Reading substitutions in a minibinder against a duck C-type lectin domain protein

The target is a C-type lectin domain-containing protein from the mallard, Anas platyrhynchos.

Target sequence: KERKKERKKERKKERKKERKKERKKERKKERKRSKLEYEHWRELKCCPEGWRPFQESCYYFSDDQMPWDKSQQNCSRMGSQLVVINTKAEQDFLYKEIGRQMKYKQHNINIYIGLRAQEVGQWHWADQTPYNVTAAFWRRGEPSDDPNELCVVISYQKDVFRNWNDVPCRIPSYRICENAAETL

The binder is a 72-residue minibinder that starts from this sequence: MPFKMFLPFPDSNTGDYPPVPREEARRMVRRFAAKVKDDLESLEITETDDSIRAEYRLKSGYTFVFDTPFSQ

Backbone model:
Amino acid sequence: KERKKERKKERKKERKKERKKERKKERKKERKRSKLEYEHWRELKCCPEGWRPFQESCYYFSDDQMPWDKSQQNCSRMGSQLVVINTKAEQDFLYKEIGRQMKYKQHNINIYIGLRAQEVGQWHWADQTPYNVTAAFWRRGEPSDDPNELCVVISYQKDVFRNWNDVPCRIPSYRICENAAETL
Amino acid sequence: MPFKMFLPFPDSNTGDYPPVPREEARRMVRRFAAKVKDDLESLEITETDDSIRAEYRLKSGYTFVFDTPFSQ
Repeated sequence: KERKKERKKERKKERKKERKKERKKERKKERKRSKLEYEHWRELKCCPEGWRPFQESCYYFSDDQMPWDKSQQNCSRMGSQLVVINTKAEQDFLYKEIGRQMKYKQHNINIYIGLRAQEVGQWHWADQTPYNVTAAFWRRGEPSDDPNELCVVISYQKDVFRNWNDVPCRIPSYRICENAAETL
Repeated sequence: MPFKMFLPFPDSNTGDYPPVPREEARRMVRRFAAKVKDDLESLEITETDDSIRAEYRLKSGYTFVFDTPFSQ
């Protein structure tokens, strides 16, 4: 009687331990599955042909040059805007992509971005994003205090990452347009 | 006007996204085909050992292209 009761108690303890082990294994499996699903549930996006995707946006690199106001108008006709550069990752993507473009190979290249001033030092993005000097990628010594240089280009040179330069808004330059990628 | 389809990864610092597992790519192709089923004029799928390409031509006049290499 005493031995039989002790064996029953031991088997009950063993079953409880096995159920606990099985629950732990099942919770670990569910955790791993949830992580994988989160990493893969991001929605498909699309960009028009000829536009370059990066993260949540599509980017157009023009073949032609025009003044800043015409550049902004041209981007708007495509349902987009002159590019707004908010992060180092975005600046890095643009730097690399400009270097890959065959049409930009021959000379120092000026490319308008969506940054402009009404007066010296009063920089505004085309999309009303607040200007943040700590997230800016000015060339050393820029921006100037020249009141005639109120528009901003990427002045591309190989191996020069910080490449923003203020220029007169009338000069013809290439442009980069940006639009949000469409969710499918 | 054609649209190119892609899956954005948050860790990418380039415009180039990593290749996609074969079965995941096939699932993406089927998912969009089902989504546009009623507006689909034609669907051309070309799958090789290394990649898959799907071209969706819609009655609305839009064309969508999904073209990705498979991961190892």

The site centres on a target strand running from K45 to P48, with R42 and L44 in the loop before it and A181, E182 and L184 nearby at the end of the chain. The binder lays its first strand alongside this target strand. All structures and binding effects described here come from computation, and none has been measured in a laboratory.

Every substitution is made in the binder, and each mutant is compared with the running best, initially the starting design.

1. How should the D11L mutant rank against the running best in binding the target? Below it, by prediction. The binder's D11 sits in a loop with no lasting target contact, yet with leucine there the complex cannot be modelled reliably. The contacts do not explain this loss.

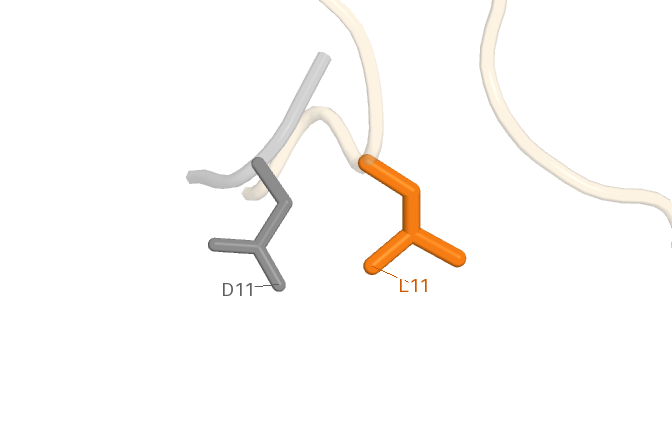
D11L, with the old side chain in gray and the new in orange; target residues, blue in other close-ups, are too distant to appear. Each close-up shows one of several predicted models, with close polar atoms joined by dashes; only those that persist from model to model count as bonds in the text.

2. How would binding shift if the binder took on F6Y? It is predicted to weaken. F6, in the binder's first strand, forms a backbone hydrogen bond with target K45 and rests against K45, C46, C47, P53 and A181. Tyrosine leaves the binder's placement uncertain, perhaps because its added hydroxyl is poorly accommodated on this largely nonpolar patch.

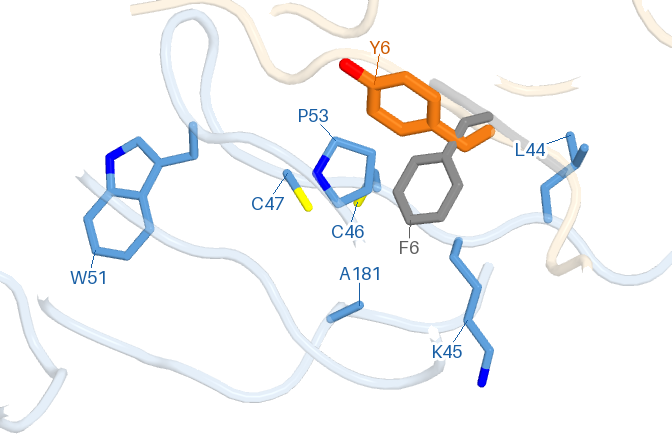
F6Y among target residues including K45, C46, C47, P53 and A181.

3. Is complex formation favoured or disfavoured by N13T? Disfavoured, according to the prediction. The binder's loop residue N13 only grazes target F54, A89, D92, F93 and K96. Threonine grazes the same residues apart from A89, a difference too faint to explain the result.

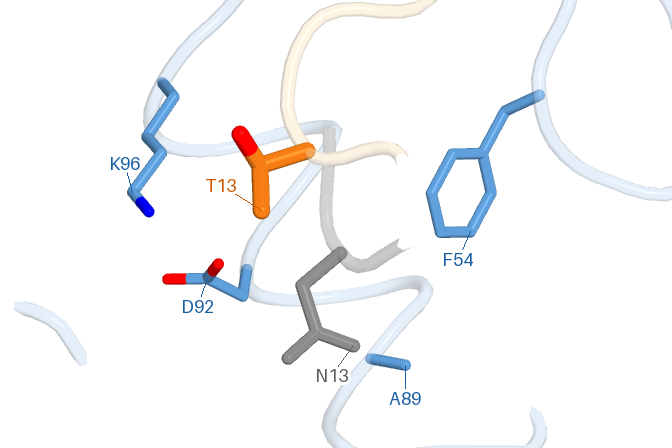
N13T near target F54, A89, D92 and K96.

4. Where should F64M rank against the running best? Lower in predicted binding. F64, in the binder's fourth strand, lies against target C46 and L184, whereas the methionine mutant has no dependable bound arrangement. Methionine is also hydrophobic, so the broad, rigid shape of the ring may be what matters.

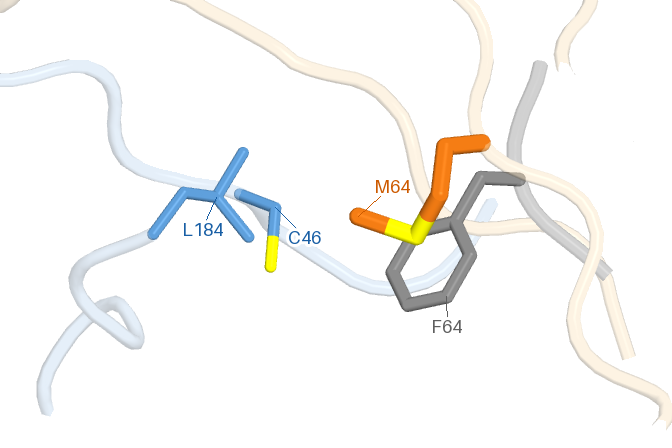
F64M beside target C46 and L184.

5. What would F64V do to binding? It is expected to weaken it greatly. Valine is much shorter than the ring that reaches target C46 and L184, and no trustworthy complex emerges. Since it fares worse than methionine, reach probably matters here as well as shape.

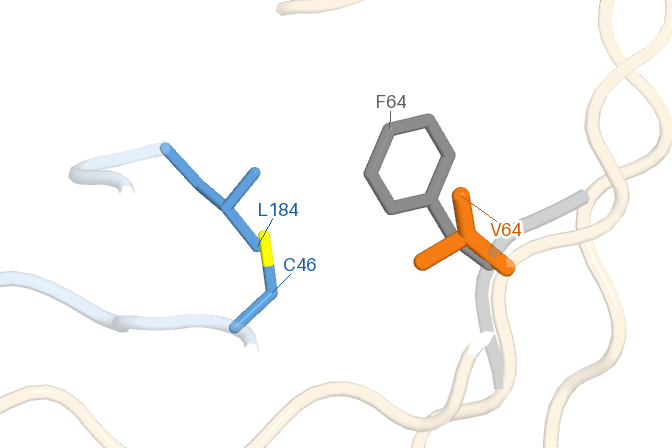
F64V laid onto the earlier design's pose, with target C46 and L184.

6. Does L7D favour or disfavour the complex? It strongly disfavours it in the prediction. L7, in the loop after the binder's first strand, nestles against target R42 and L44. Aspartate might seem a good partner for the arginine, but the mutant finds no convincing position on the target. Trading a nonpolar contact for a charge beside L44 is a plausible cause.

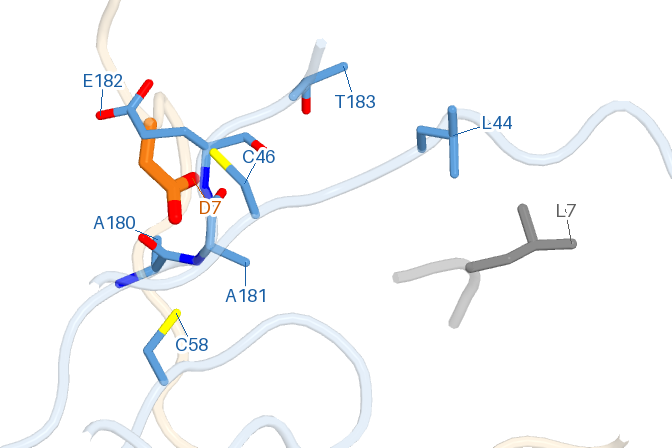
L7D laid onto the earlier design's pose, with target residues including L44, C46, A181 and E182.

7. How should F6M rank against the running best? Far below it in computed binding. The binder loses the ring that covers target C46, C47 and P53, and its bound position becomes doubtful. A flexible nonpolar chain apparently cannot stand in for that flat surface.

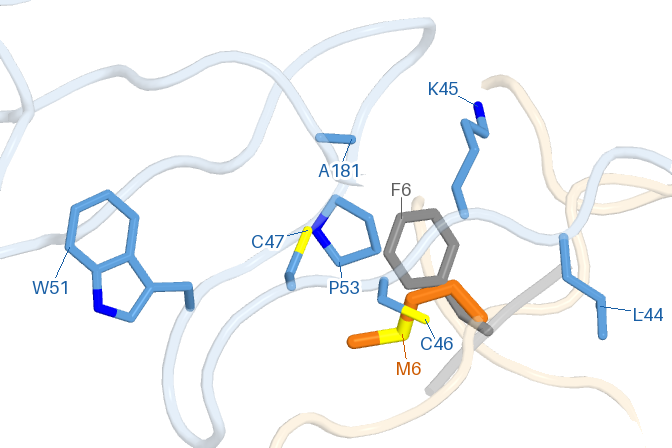
F6M with target residues including K45, C46, C47 and P53.

8. How would binding respond to F32V? It would likely weaken, the prediction says. F32 extends from the binder's first helix to target L184. The valine mutant gives no reliable picture of the complex, but its short side chain may fall shy of L184, and its branching generally suits helices poorly.

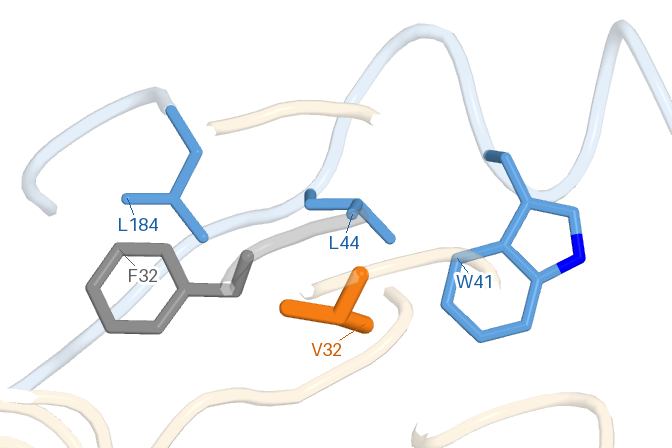
F32V near target W41, L44 and L184.

9. Is complex formation favoured or disfavoured by F6D? Heavily disfavoured, as modelled. A small, charged side chain replaces the ring lying on the target's cysteines and P53, and no clear binding mode remains. Aspartate probably gives up that packing while also being costly to withdraw from water.

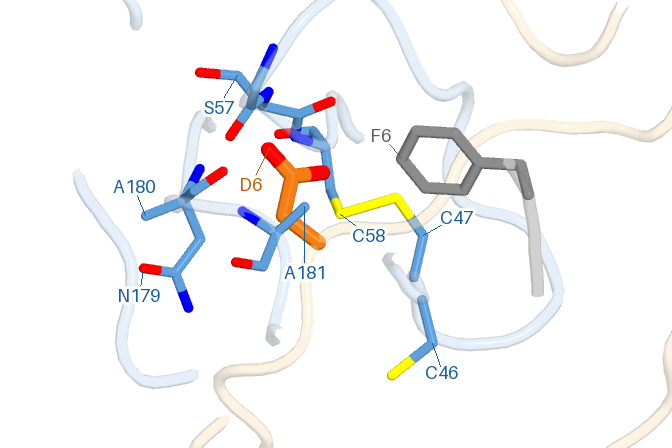
F6D laid onto the earlier design's pose, with target residues including C46, C47 and A181.

10. Where does M5L stand against the running best? Below it in predicted binding. M5, in the binder's first strand, leans on target L184. With leucine the docking is uncertain, so new contacts cannot be read. The slender, unbranched methionine may fit this space more easily.

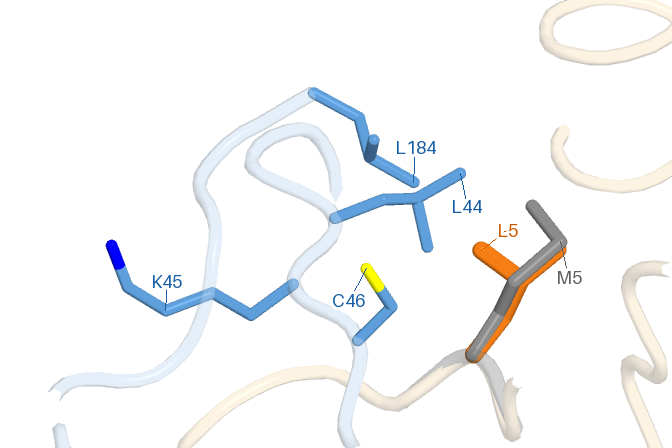
M5L beside target L44, K45, C46 and L184.

11. How would binding shift with F6W? It is predicted to weaken sharply. Tryptophan stays aromatic, but the binder can no longer be placed with confidence. The patch formed by target K45, C46, C47, P53 and A181 seems to accommodate phenylalanine with little room for a larger ring system.

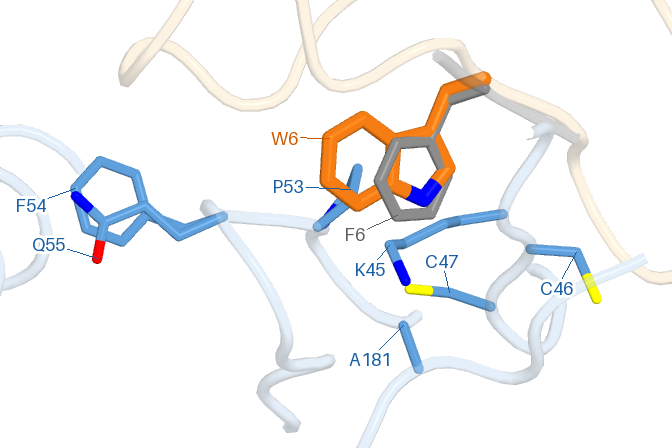
F6W with target residues including K45, C47, P53 and Q55.

12. Does Y62R favour or disfavour complex formation? It is predicted to favour it, and this mutant becomes the running best. Y62, in the binder's fourth strand, has no consistent target partner, whereas arginine forms a salt bridge with target E182. Elsewhere, binder M1 gains contact with target P48, and binder F66 loses contact with target L44. The new charge pair is the likeliest source of the gain.

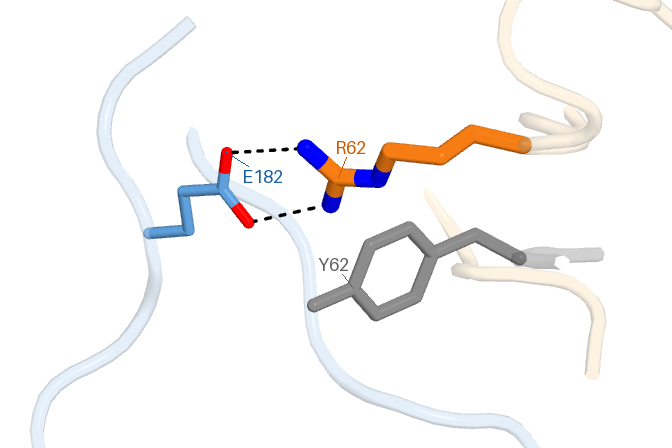
Y62R beside target E182.

13. How should K4S rank against the running best, which now carries Y62R? Lower, by computation. Lysine and serine at this position in the binder's first strand make the same backbone hydrogen bond with target C47. Binder M1 does lose its contact with target P48, but the local contacts offer no explanation.

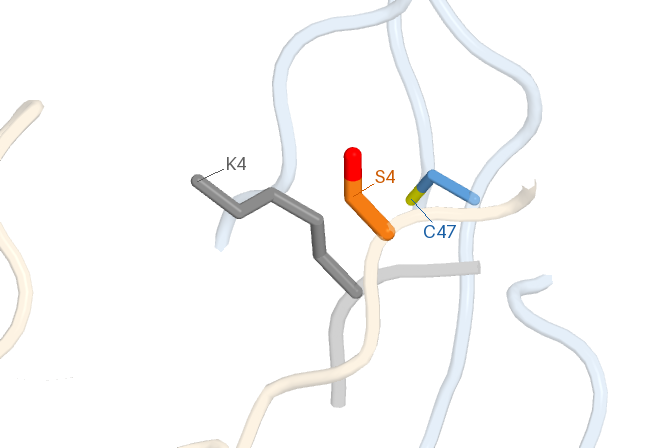
K4S beside target C47.

14. How would binding shift if the binder took on P2R? It is expected to strengthen, and P2R joins Y62R in the running best. Proline, early in the binder's first strand, touches target E49 and shares a backbone hydrogen bond with it. Arginine keeps both interactions and adds a salt bridge to the same glutamate, which probably secures this end of the strand pairing.

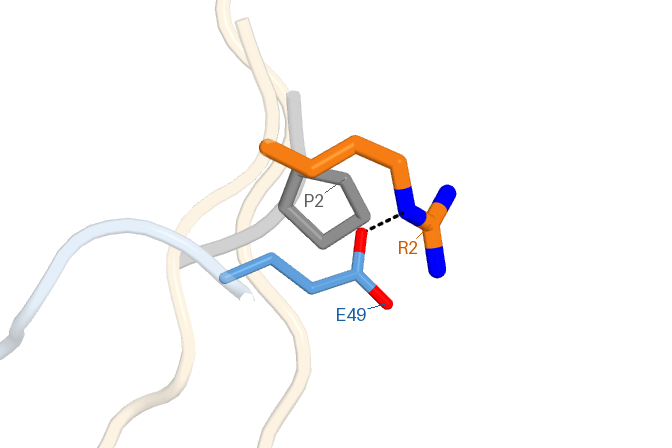
P2R beside target E49.

15. Is the complex favoured or disfavoured by T14W? Strongly disfavoured in the prediction. The binder's loop residue T14 just brushes target R52, F54, F93 and R100. Tryptophan presses against target K45, P53, F54 and Q55 and hydrogen-bonds to the Q55 backbone. However, binder F6 loses its packing against target K45 and A181, and binder P8 loses its own against K45. The bulky ring appears to gain its contacts at the expense of more valuable ones.

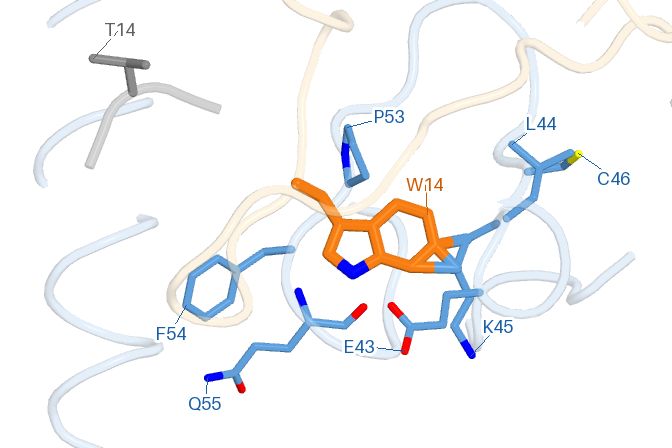
T14W with the old binder laid onto the new pose, showing target residues including K45, P53, F54 and Q55.

16. Where should M28A rank against the running best? Above it in predicted binding, so M28A is carried forward too. In the running best, M28 of the binder's first helix only skims target L44, while alanine sits snugly against it. Binder L7 and F9 gain contact with target R42, and binder E24 forms a salt bridge with that arginine. In exchange, binder L7 leaves target H40, and binder K35 loses its hydrogen bond to the backbone of target L184. The smaller side chain may let the helix settle closer to the target loop.

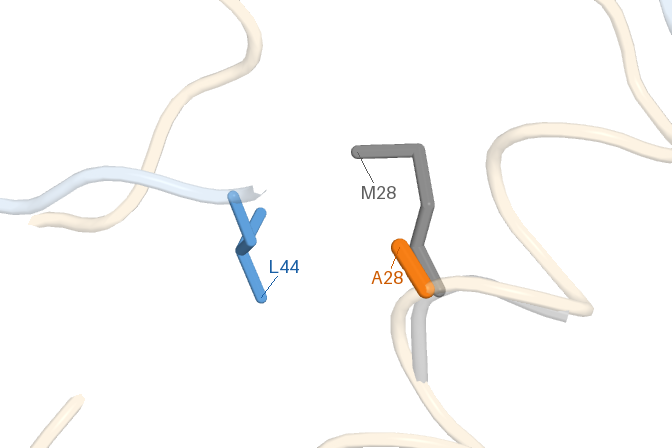
M28A with the old binder laid onto the new pose, beside target L44.

17. What would F6K do to binding? It is predicted to weaken it severely. Lysine puts a flexible, positively charged chain where the ring meets target C46, C47 and P53, and the modelled complex is unreliable. As with aspartate, a charge seems ill suited to this patch, and the neighbouring target K45 may add repulsion.

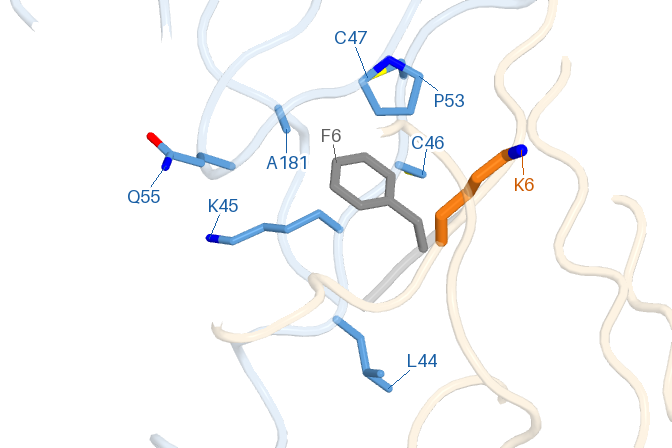
F6K with target residues including K45, C46, C47, P53 and A181.

The overall best design carries P2R+M28A+Y62R and ranks far above the start in predicted binding, with a confidently modelled interface.

Its sequence is: MRFKMFLPFPDSNTGDYPPVPREEARRAVRRFAAKVKDDLESLEITETDDSIRAEYRLKSGRTFVFDTPFSQ

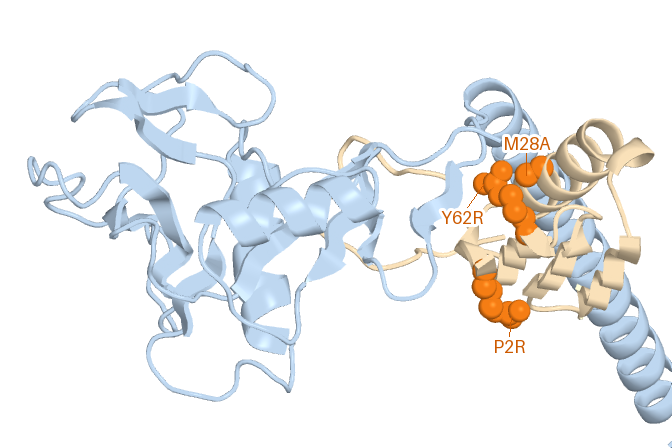
The whole final complex, with the target in pale blue, the binder in pale orange and the side chains of P2R+M28A+Y62R as orange spheres.

Against this target, the predictions favour a binder strand whose backbone at positions 2, 4 and 6 pairs with target E49, C47 and K45. Phenylalanine is preferred at binder position 6: tyrosine does worse, and methionine, tryptophan, aspartate and lysine do far worse. Around it, the favoured binder side chains are nonpolar and particular in shape, with L7 against target R42 and L44, F64 against target C46 and L184, and M5 and F32 also meeting L184.

The predicted gains come from arginines at binder positions 2 and 62, facing target E49 and E182, and from a small alanine at position 28, facing target L44. The predictions also prefer binder K4, D11 and N13 to the replacements tried, for reasons the contacts leave unclear. They argue against shrinking the binder's rings at 32 and 64, placing a charge at 6 or an aspartate at 7, and adding bulk at 14 that disturbs the packing of its F6 and P8.